# Designing an antibody Fv against a bacterial mRNA interferase

The target is a bacterial mRNA interferase: MNKPNRNPGQSPSPKRGEIYWVNLDPTVGSEIRKTRPCVVVSLTVINERRRTIVVVPLSSAGTPRPPLVIAIPSAGPGRTARIDQIRSVDKARLAKPHGMLDHADLNTVEHALRTVLGL

The starting Fv, with its heavy (H:) and light (L:) chains each numbered sequentially: VH: EVQLVQSGAEVKKPGESLKISCKGSGYTSTYIIIGWVRQMPGKGLEWMGDIDVQRGSTTYSEKFKVQVTISADKSISTAYLQWSSLKASDTAMYYCARQYVKPYGISVYYFDYWGQGTLVTVSS VL: DIVMTQTPLSLSVTPGQPASISCRSSQSVHDSDEMTFFHWYLQKPGQSPQLLIYKISNRASGVPDRFSGSGSGTDFTLKISRVEAEDVGVYYCSQVRGILHTFGQGTKVEIK

All structures and outcomes here are computed predictions, not laboratory measurements.

## Step 1: H:D52F and H:P103F

In CDR-H2, H:Asp52 only grazes the target's Ala95 and Pro97 (target residues carry no prefix). In CDR-H3, H:Pro103 makes similarly faint contact with Gly99 and Met100. Both become phenylalanine.

Per the model, the pair probably enhances recognition of the target, and this design becomes the running best. The pose shifts, with H:Phe52 resting on Pro97 and H:Phe103 on Met100. The rings plausibly cover nonpolar surface that the smaller residues hardly reach, though neither change can be credited alone.

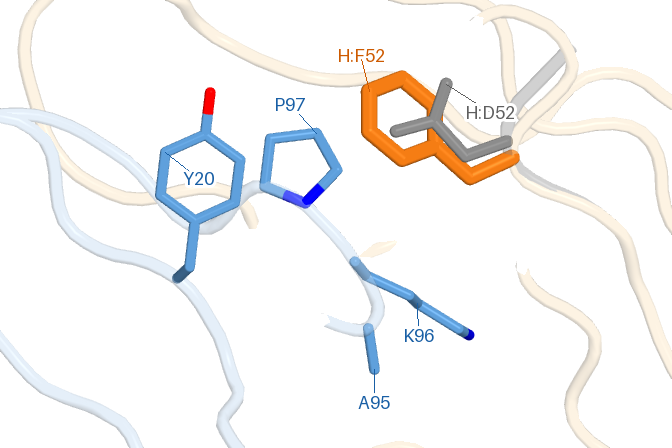
H:D52F near Tyr20, Ala95, Lys96 and Pro97, with the old side chain gray, the new one orange and target residues blue. The close-ups each come from a single predicted structure, whose polar contacts are dashed; the text goes by what most predictions agree on, which may be fewer bonds.

## Step 2: H:Y109E

Glutamate replaces H:Tyr109 in CDR-H3. The tyrosine lies against Lys96 and His98 and hydrogen-bonds to Trp21, His98 and the backbone of Pro97.

The change is a predicted loss for binding, so tyrosine stays. Glutamate still bonds to Trp21 and His98, but gives up the packing and the bond to Pro97. This suggests that the site needs the broad ring as well as a polar tip.

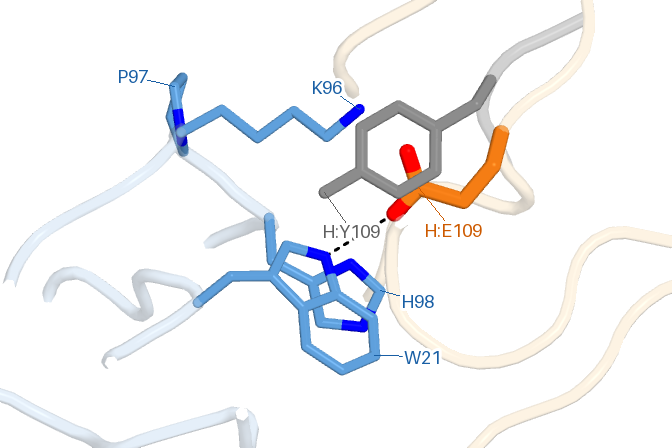
H:Y109E with Trp21, Lys96, Pro97 and His98.

## Step 3: H:D50W, H:Q99E, L:V29I and L:M35W

H:Asp50 in CDR-H2 forms a salt bridge with Lys96, to which H:Gln99 in CDR-H3 hydrogen-bonds. In CDR-L1, L:Val29 has no stable target contact, while L:Met35 touches Pro37, Arg79 and His98.

Introducing these changes increases predicted affinity, and all four are carried forward. H:Glu99 takes over the salt bridge, and H:Trp50 settles against Ala95 and Lys96. L:Trp35 keeps methionine's partners and adds Trp21, Leu58 and Ser60, while L:Ile29 stays off the interface. The set may succeed by burying more surface while still pairing the lysine's charge, but the individual contributions are unresolved.

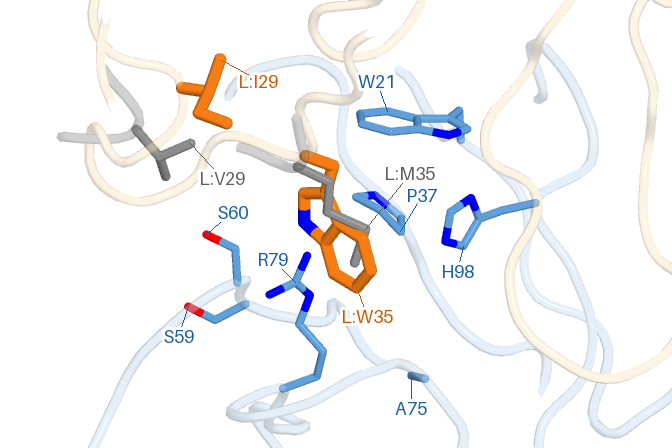
L:M35W and L:V29I, with target residues including Trp21, Pro37, Ser60, Arg79 and His98.

## Step 4: H:I106G

H:Ile106 in CDR-H3 leans on Ala75 and His98. Glycine removes its side chain entirely.

The modelled consequence is strengthened binding, and glycine joins the running best. It only skims Ser74, Ala75, Gly76 and His98, while elsewhere H:Arg55 gains contacts with Ser11 and the Pro12 backbone. The local contacts do not explain the gain. Perhaps glycine's small size and backbone freedom let the loop sit more comfortably.

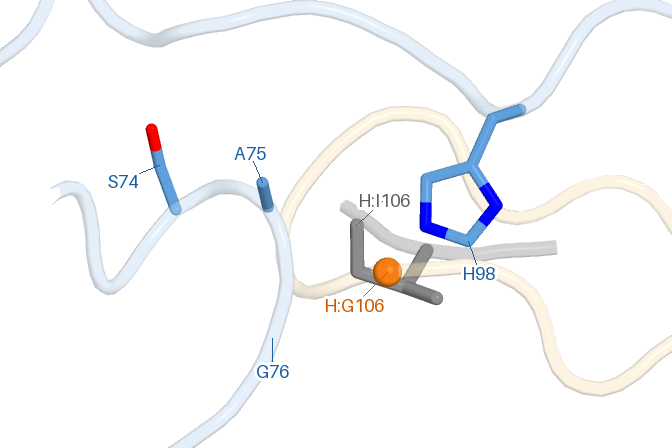
H:I106G beside Ser74, Ala75, Gly76 and His98.

## Step 5: H:E99R

Arginine reverses the charge of H:Glu99, the salt-bridge partner of Lys96.

Per the model, this probably impairs recognition severely, and glutamate is kept. H:Arg99 still touches Lys96, but now two positive charges sit close together. Trading attraction for repulsion is the likely cause, especially with H:Asp50 no longer present to balance the lysine.

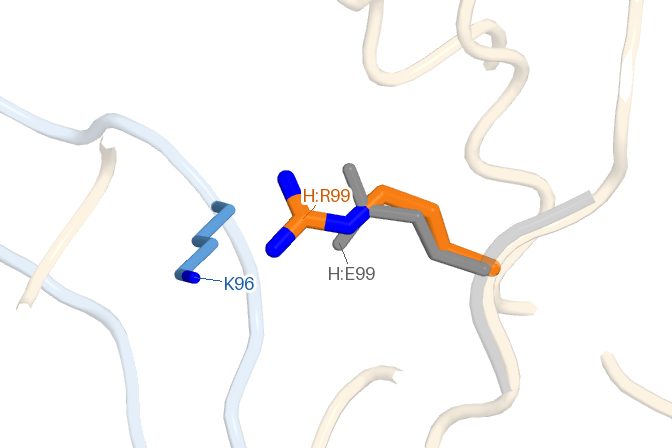
H:E99R next to Lys96.

## Step 6: H:F103Y

H:Phe103 lies against Met100, and their backbones hydrogen-bond. Tyrosine adds a hydroxyl to the ring.

The change is roughly binding-neutral in the prediction, so the running best keeps phenylalanine. Tyrosine engages Met100 in the same way, which suggests that the hydroxyl adds little. Nearby, H:Ser107 loses its hold on His98, while H:Val101 gains contact with that residue.

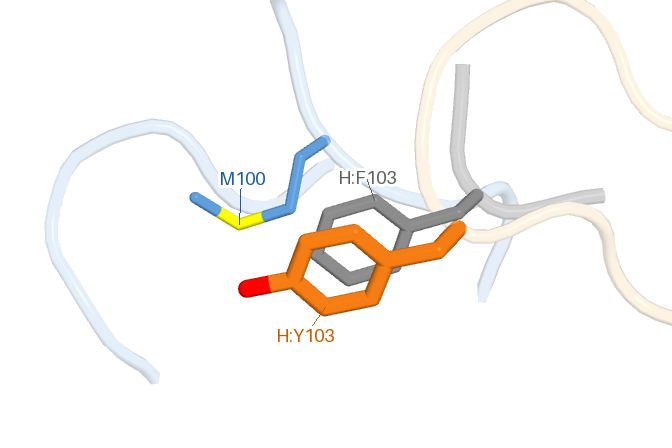
H:F103Y next to Met100.

## Step 7: H:R55L and H:Y109L

H:Arg55 in CDR-H2 touches Ser11, bonds to it through its own backbone, and hydrogen-bonds to the backbones of Pro12 and Lys91. H:Tyr109 engages Trp21 and the stretch from Lys96 to His98.

Introducing both leucines decreases computed affinity, and neither is retained. H:Leu55 trades its polar network for nonpolar contact with Leu94, and H:Leu109 scarcely reaches Trp21, Lys96 or His98. Leucine's shorter side chain cannot hydrogen-bond, which could be costly at either site.

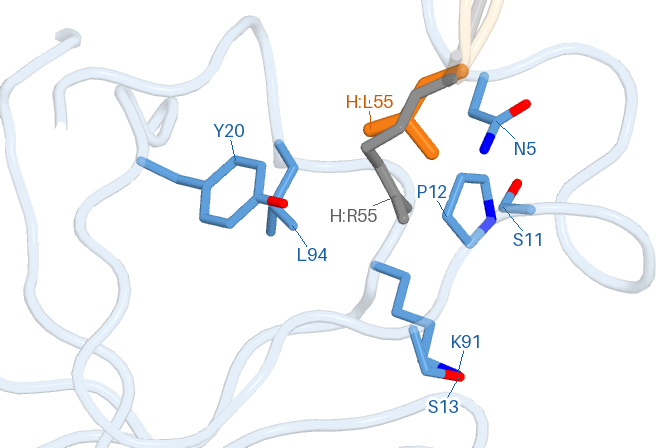
H:R55L among target residues including Ser11, Pro12, Tyr20, Lys91 and Leu94.

## Step 8: H:Y104Q and H:G105E

In CDR-H3, H:Tyr104 spreads across Met100, Leu101 and Asp102, and H:Gly105 bonds backbone to backbone with Ser74.

The predicted consequence is greatly weakened binding, so the running best stands. Neither new residue holds a lasting target contact, and H:Phe103 loses its backbone bond to Met100. Removing the ring, putting a charged side chain in place of glycine, or both may displace this part of the loop.

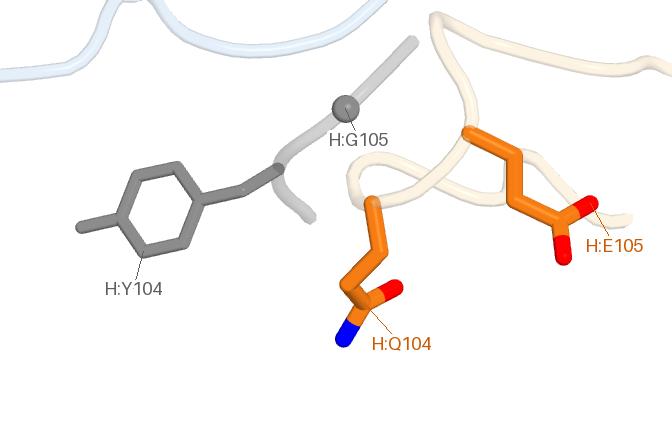
H:Y104Q and H:G105E, with the old binder laid onto the new pose and no target residue near enough to draw.

## Step 9: H:S57T

H:Ser57 in CDR-H2 hydrogen-bonds to the backbone of Ala95. Threonine keeps the hydroxyl and adds a methyl group.

Per the model, this probably leaves recognition intact, and serine remains. Threonine loses the bond and merely brushes Asn5, Leu94 and Ala95. That bond may matter little, or new contacts by H:Tyr31 and H:Val101 may offset its loss.

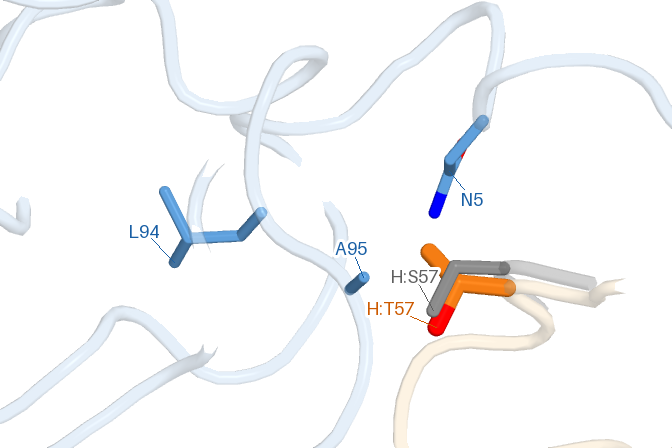
H:S57T with Asn5, Leu94 and Ala95.

## Step 10: H:Y104H, H:G106A, H:Y109V and L:D33S

H:Tyr104 covers Met100 through Asp102, H:Gly106 sits loosely near Ala75, and H:Tyr109 links Trp21 with Lys96 through His98. In CDR-L1, L:Asp33 forms a salt bridge with Arg36, touches Ser59 and hydrogen-bonds to Ser60.

The combination is a modelled loss for binding and is set aside. H:Ala106 gains a backbone bond with Ser74, but H:His104 has no persistent contact. H:Val109 only grazes Lys96, as L:Ser33 does Ser60. Lost aromatic packing and polar bonds probably outweigh the gain, although the cost cannot be divided among the changes.

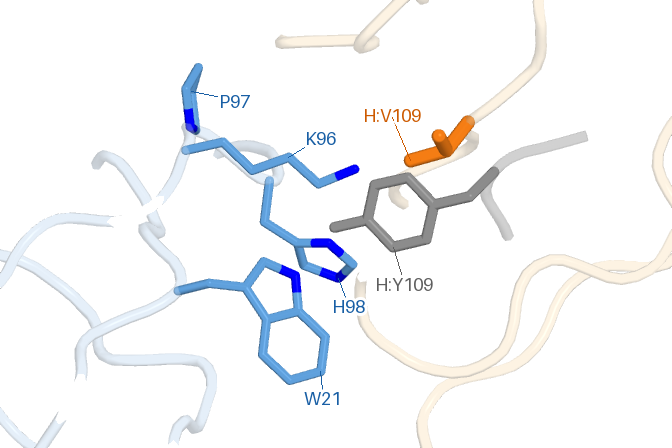
H:Y109V with Trp21, Lys96, Pro97 and His98.

## Step 11: H:Y104W

Tryptophan puts a larger ring system where H:Tyr104 meets Met100, Leu101 and Asp102.

Introducing it leaves expected affinity about unchanged, and tyrosine stays. Tryptophan covers the same residues, while the backbone bond of H:Gly105 moves from Ser74 to Met100. A large aromatic face seems sufficient here, with no particular need for tyrosine's hydroxyl.

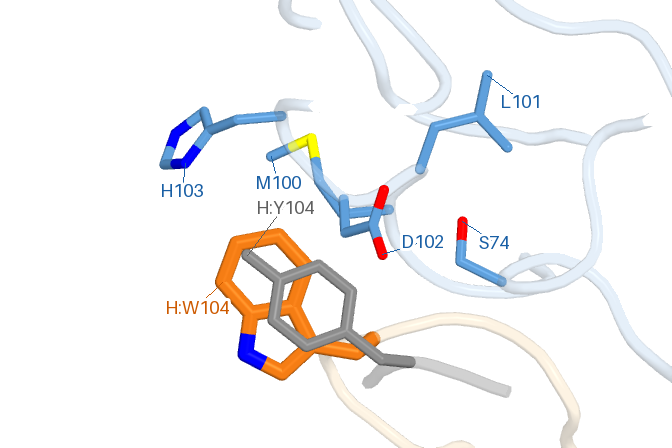
H:Y104W with Ser74, Met100, Leu101, Asp102 and His103.

## Step 12: H:F52I, H:K102N, H:G106E and L:I99R

H:Phe52 rests on Tyr20 and Pro97, and L:Ile99 in CDR-L3 on Trp21 and Lys96. In CDR-H3, H:Lys102 lightly contacts His98 and Gly99, while H:Gly106 skims Ser74 through Gly76 and His98.

The computed consequence is greatly weakened binding, and the changes are dropped. The model cannot place this Fv reliably, so there are no new contacts to explain the result. An arginine near Lys96 might repel it, as in step 5, but that is conjecture.

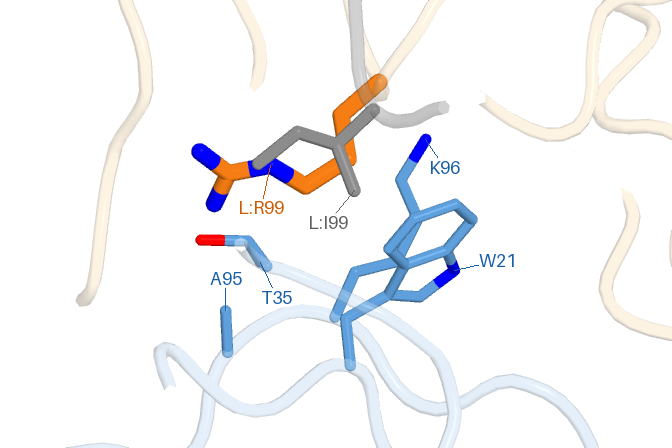
L:I99R with Trp21, Thr35, Ala95 and Lys96.

## Step 13: H:K102R, H:G105P, H:G106D and H:S107R

All four changes fall in CDR-H3. H:Lys102 and H:Gly106 make only glancing contacts, and H:Gly105 bonds to the Ser74 backbone. H:Ser107 sits against His98 and hydrogen-bonds to its backbone.

Per the model, the set probably impairs recognition severely, leaving the running best in place. H:Arg107 touches Ala75 and His98 and bonds to their backbones and that of Ser74, but the other new residues make no stable contact. H:Tyr31, H:Ile33 and H:Phe52 also lose packing. Replacing both glycines, one with rigid proline, may reshape the loop, and the bulk of H:Arg107 could contribute.

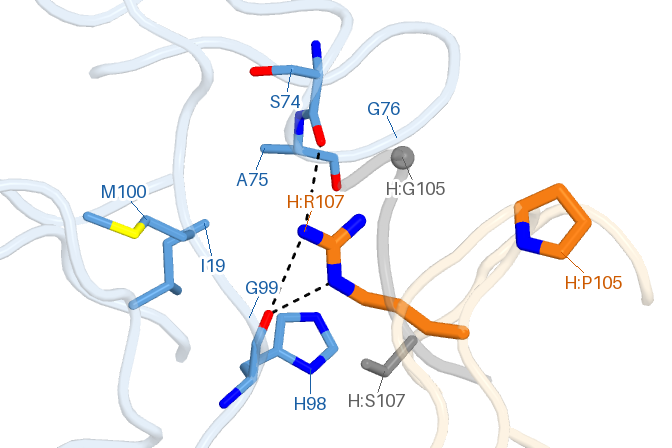
H:S107R and H:G105P, with target residues including Ser74, Ala75, His98 and Met100.

## Step 14: H:Y31S, H:S57D, H:V101A and H:Y104R

H:Tyr31 in CDR-H1 hydrogen-bonds to Glu18 and lies against it and Pro97. H:Ser57 bonds to the Ala95 backbone, H:Val101 in CDR-H3 touches Pro97, and H:Tyr104 covers Met100 through Asp102.

Together the changes are a large predicted loss for binding, and none is kept. The pose shifts. H:Asp57 bonds to Asn5 and touches Ala95, but H:Ser31 hardly reaches Pro97, and H:Ala101 and H:Arg104 have no lasting partners. The loop's backbone bonds to Met100 and Ser74 also disappear. Reduced packing around Pro97 and Met100 is a plausible cause.

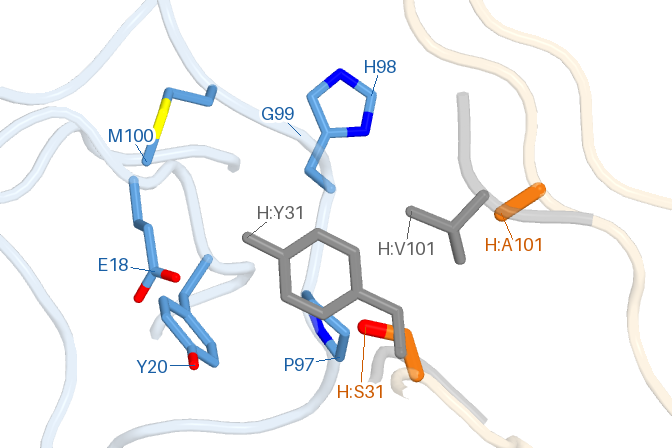
H:Y31S and H:V101A with Glu18, Tyr20 and Pro97 through Met100.

## The final design

The overall best is the design from step 4, which is predicted to bind far better than the start. It carries H:D50W, H:D52F, H:Q99E, H:P103F, H:I106G, L:V29I and L:M35W.

Final sequence: VH: EVQLVQSGAEVKKPGESLKISCKGSGYTSTYIIIGWVRQMPGKGLEWMGWIFVQRGSTTYSEKFKVQVTISADKSISTAYLQWSSLKASDTAMYYCAREYVKFYGGSVYYFDYWGQGTLVTVSS VL: DIVMTQTPLSLSVTPGQPASISCRSSQSIHDSDEWTFFHWYLQKPGQSPQLLIYKISNRASGVPDRFSGSGSGTDFTLKISRVEAEDVGVYYCSQVRGILHTFGQGTKVEIK

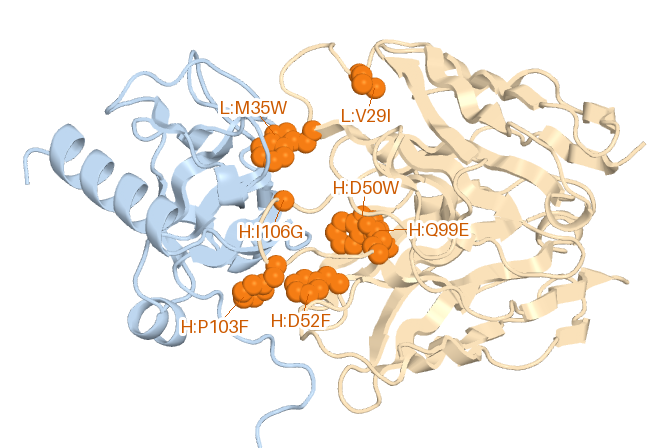
The final complex, with the target pale blue, the binder pale orange and side chains that differ from the start as orange spheres.

## What this target wants

The predictions favor a binder that encloses the target from Ala95 to Met100. Lys96 is best served by a negative partner, H:Glu99, with H:Trp50, H:Tyr109 and L:Ile99 packed around it.

They also favor aromatic cover: H:Tyr31 and H:Phe52 at Pro97, H:Phe103 and H:Tyr104 at Met100, and L:Trp35 across the patch around Trp21 and Arg79. Much of this evidence comes from grouped changes. Single changes indicate that H:103 accepts phenylalanine or tyrosine, H:104 tyrosine or tryptophan, and H:57 serine or threonine. Glycine is preferred to isoleucine at H:106, and every design that replaces H:Tyr109, with its ring and hydrogen bonds, fares worse.

The clearest thing to avoid, in the model, is a positive charge at H:99. The predictions also disfavor combinations that strip aromatic rings, replace H:Gly105 or H:Gly106, or remove the polar contacts of H:Arg55 or L:Asp33.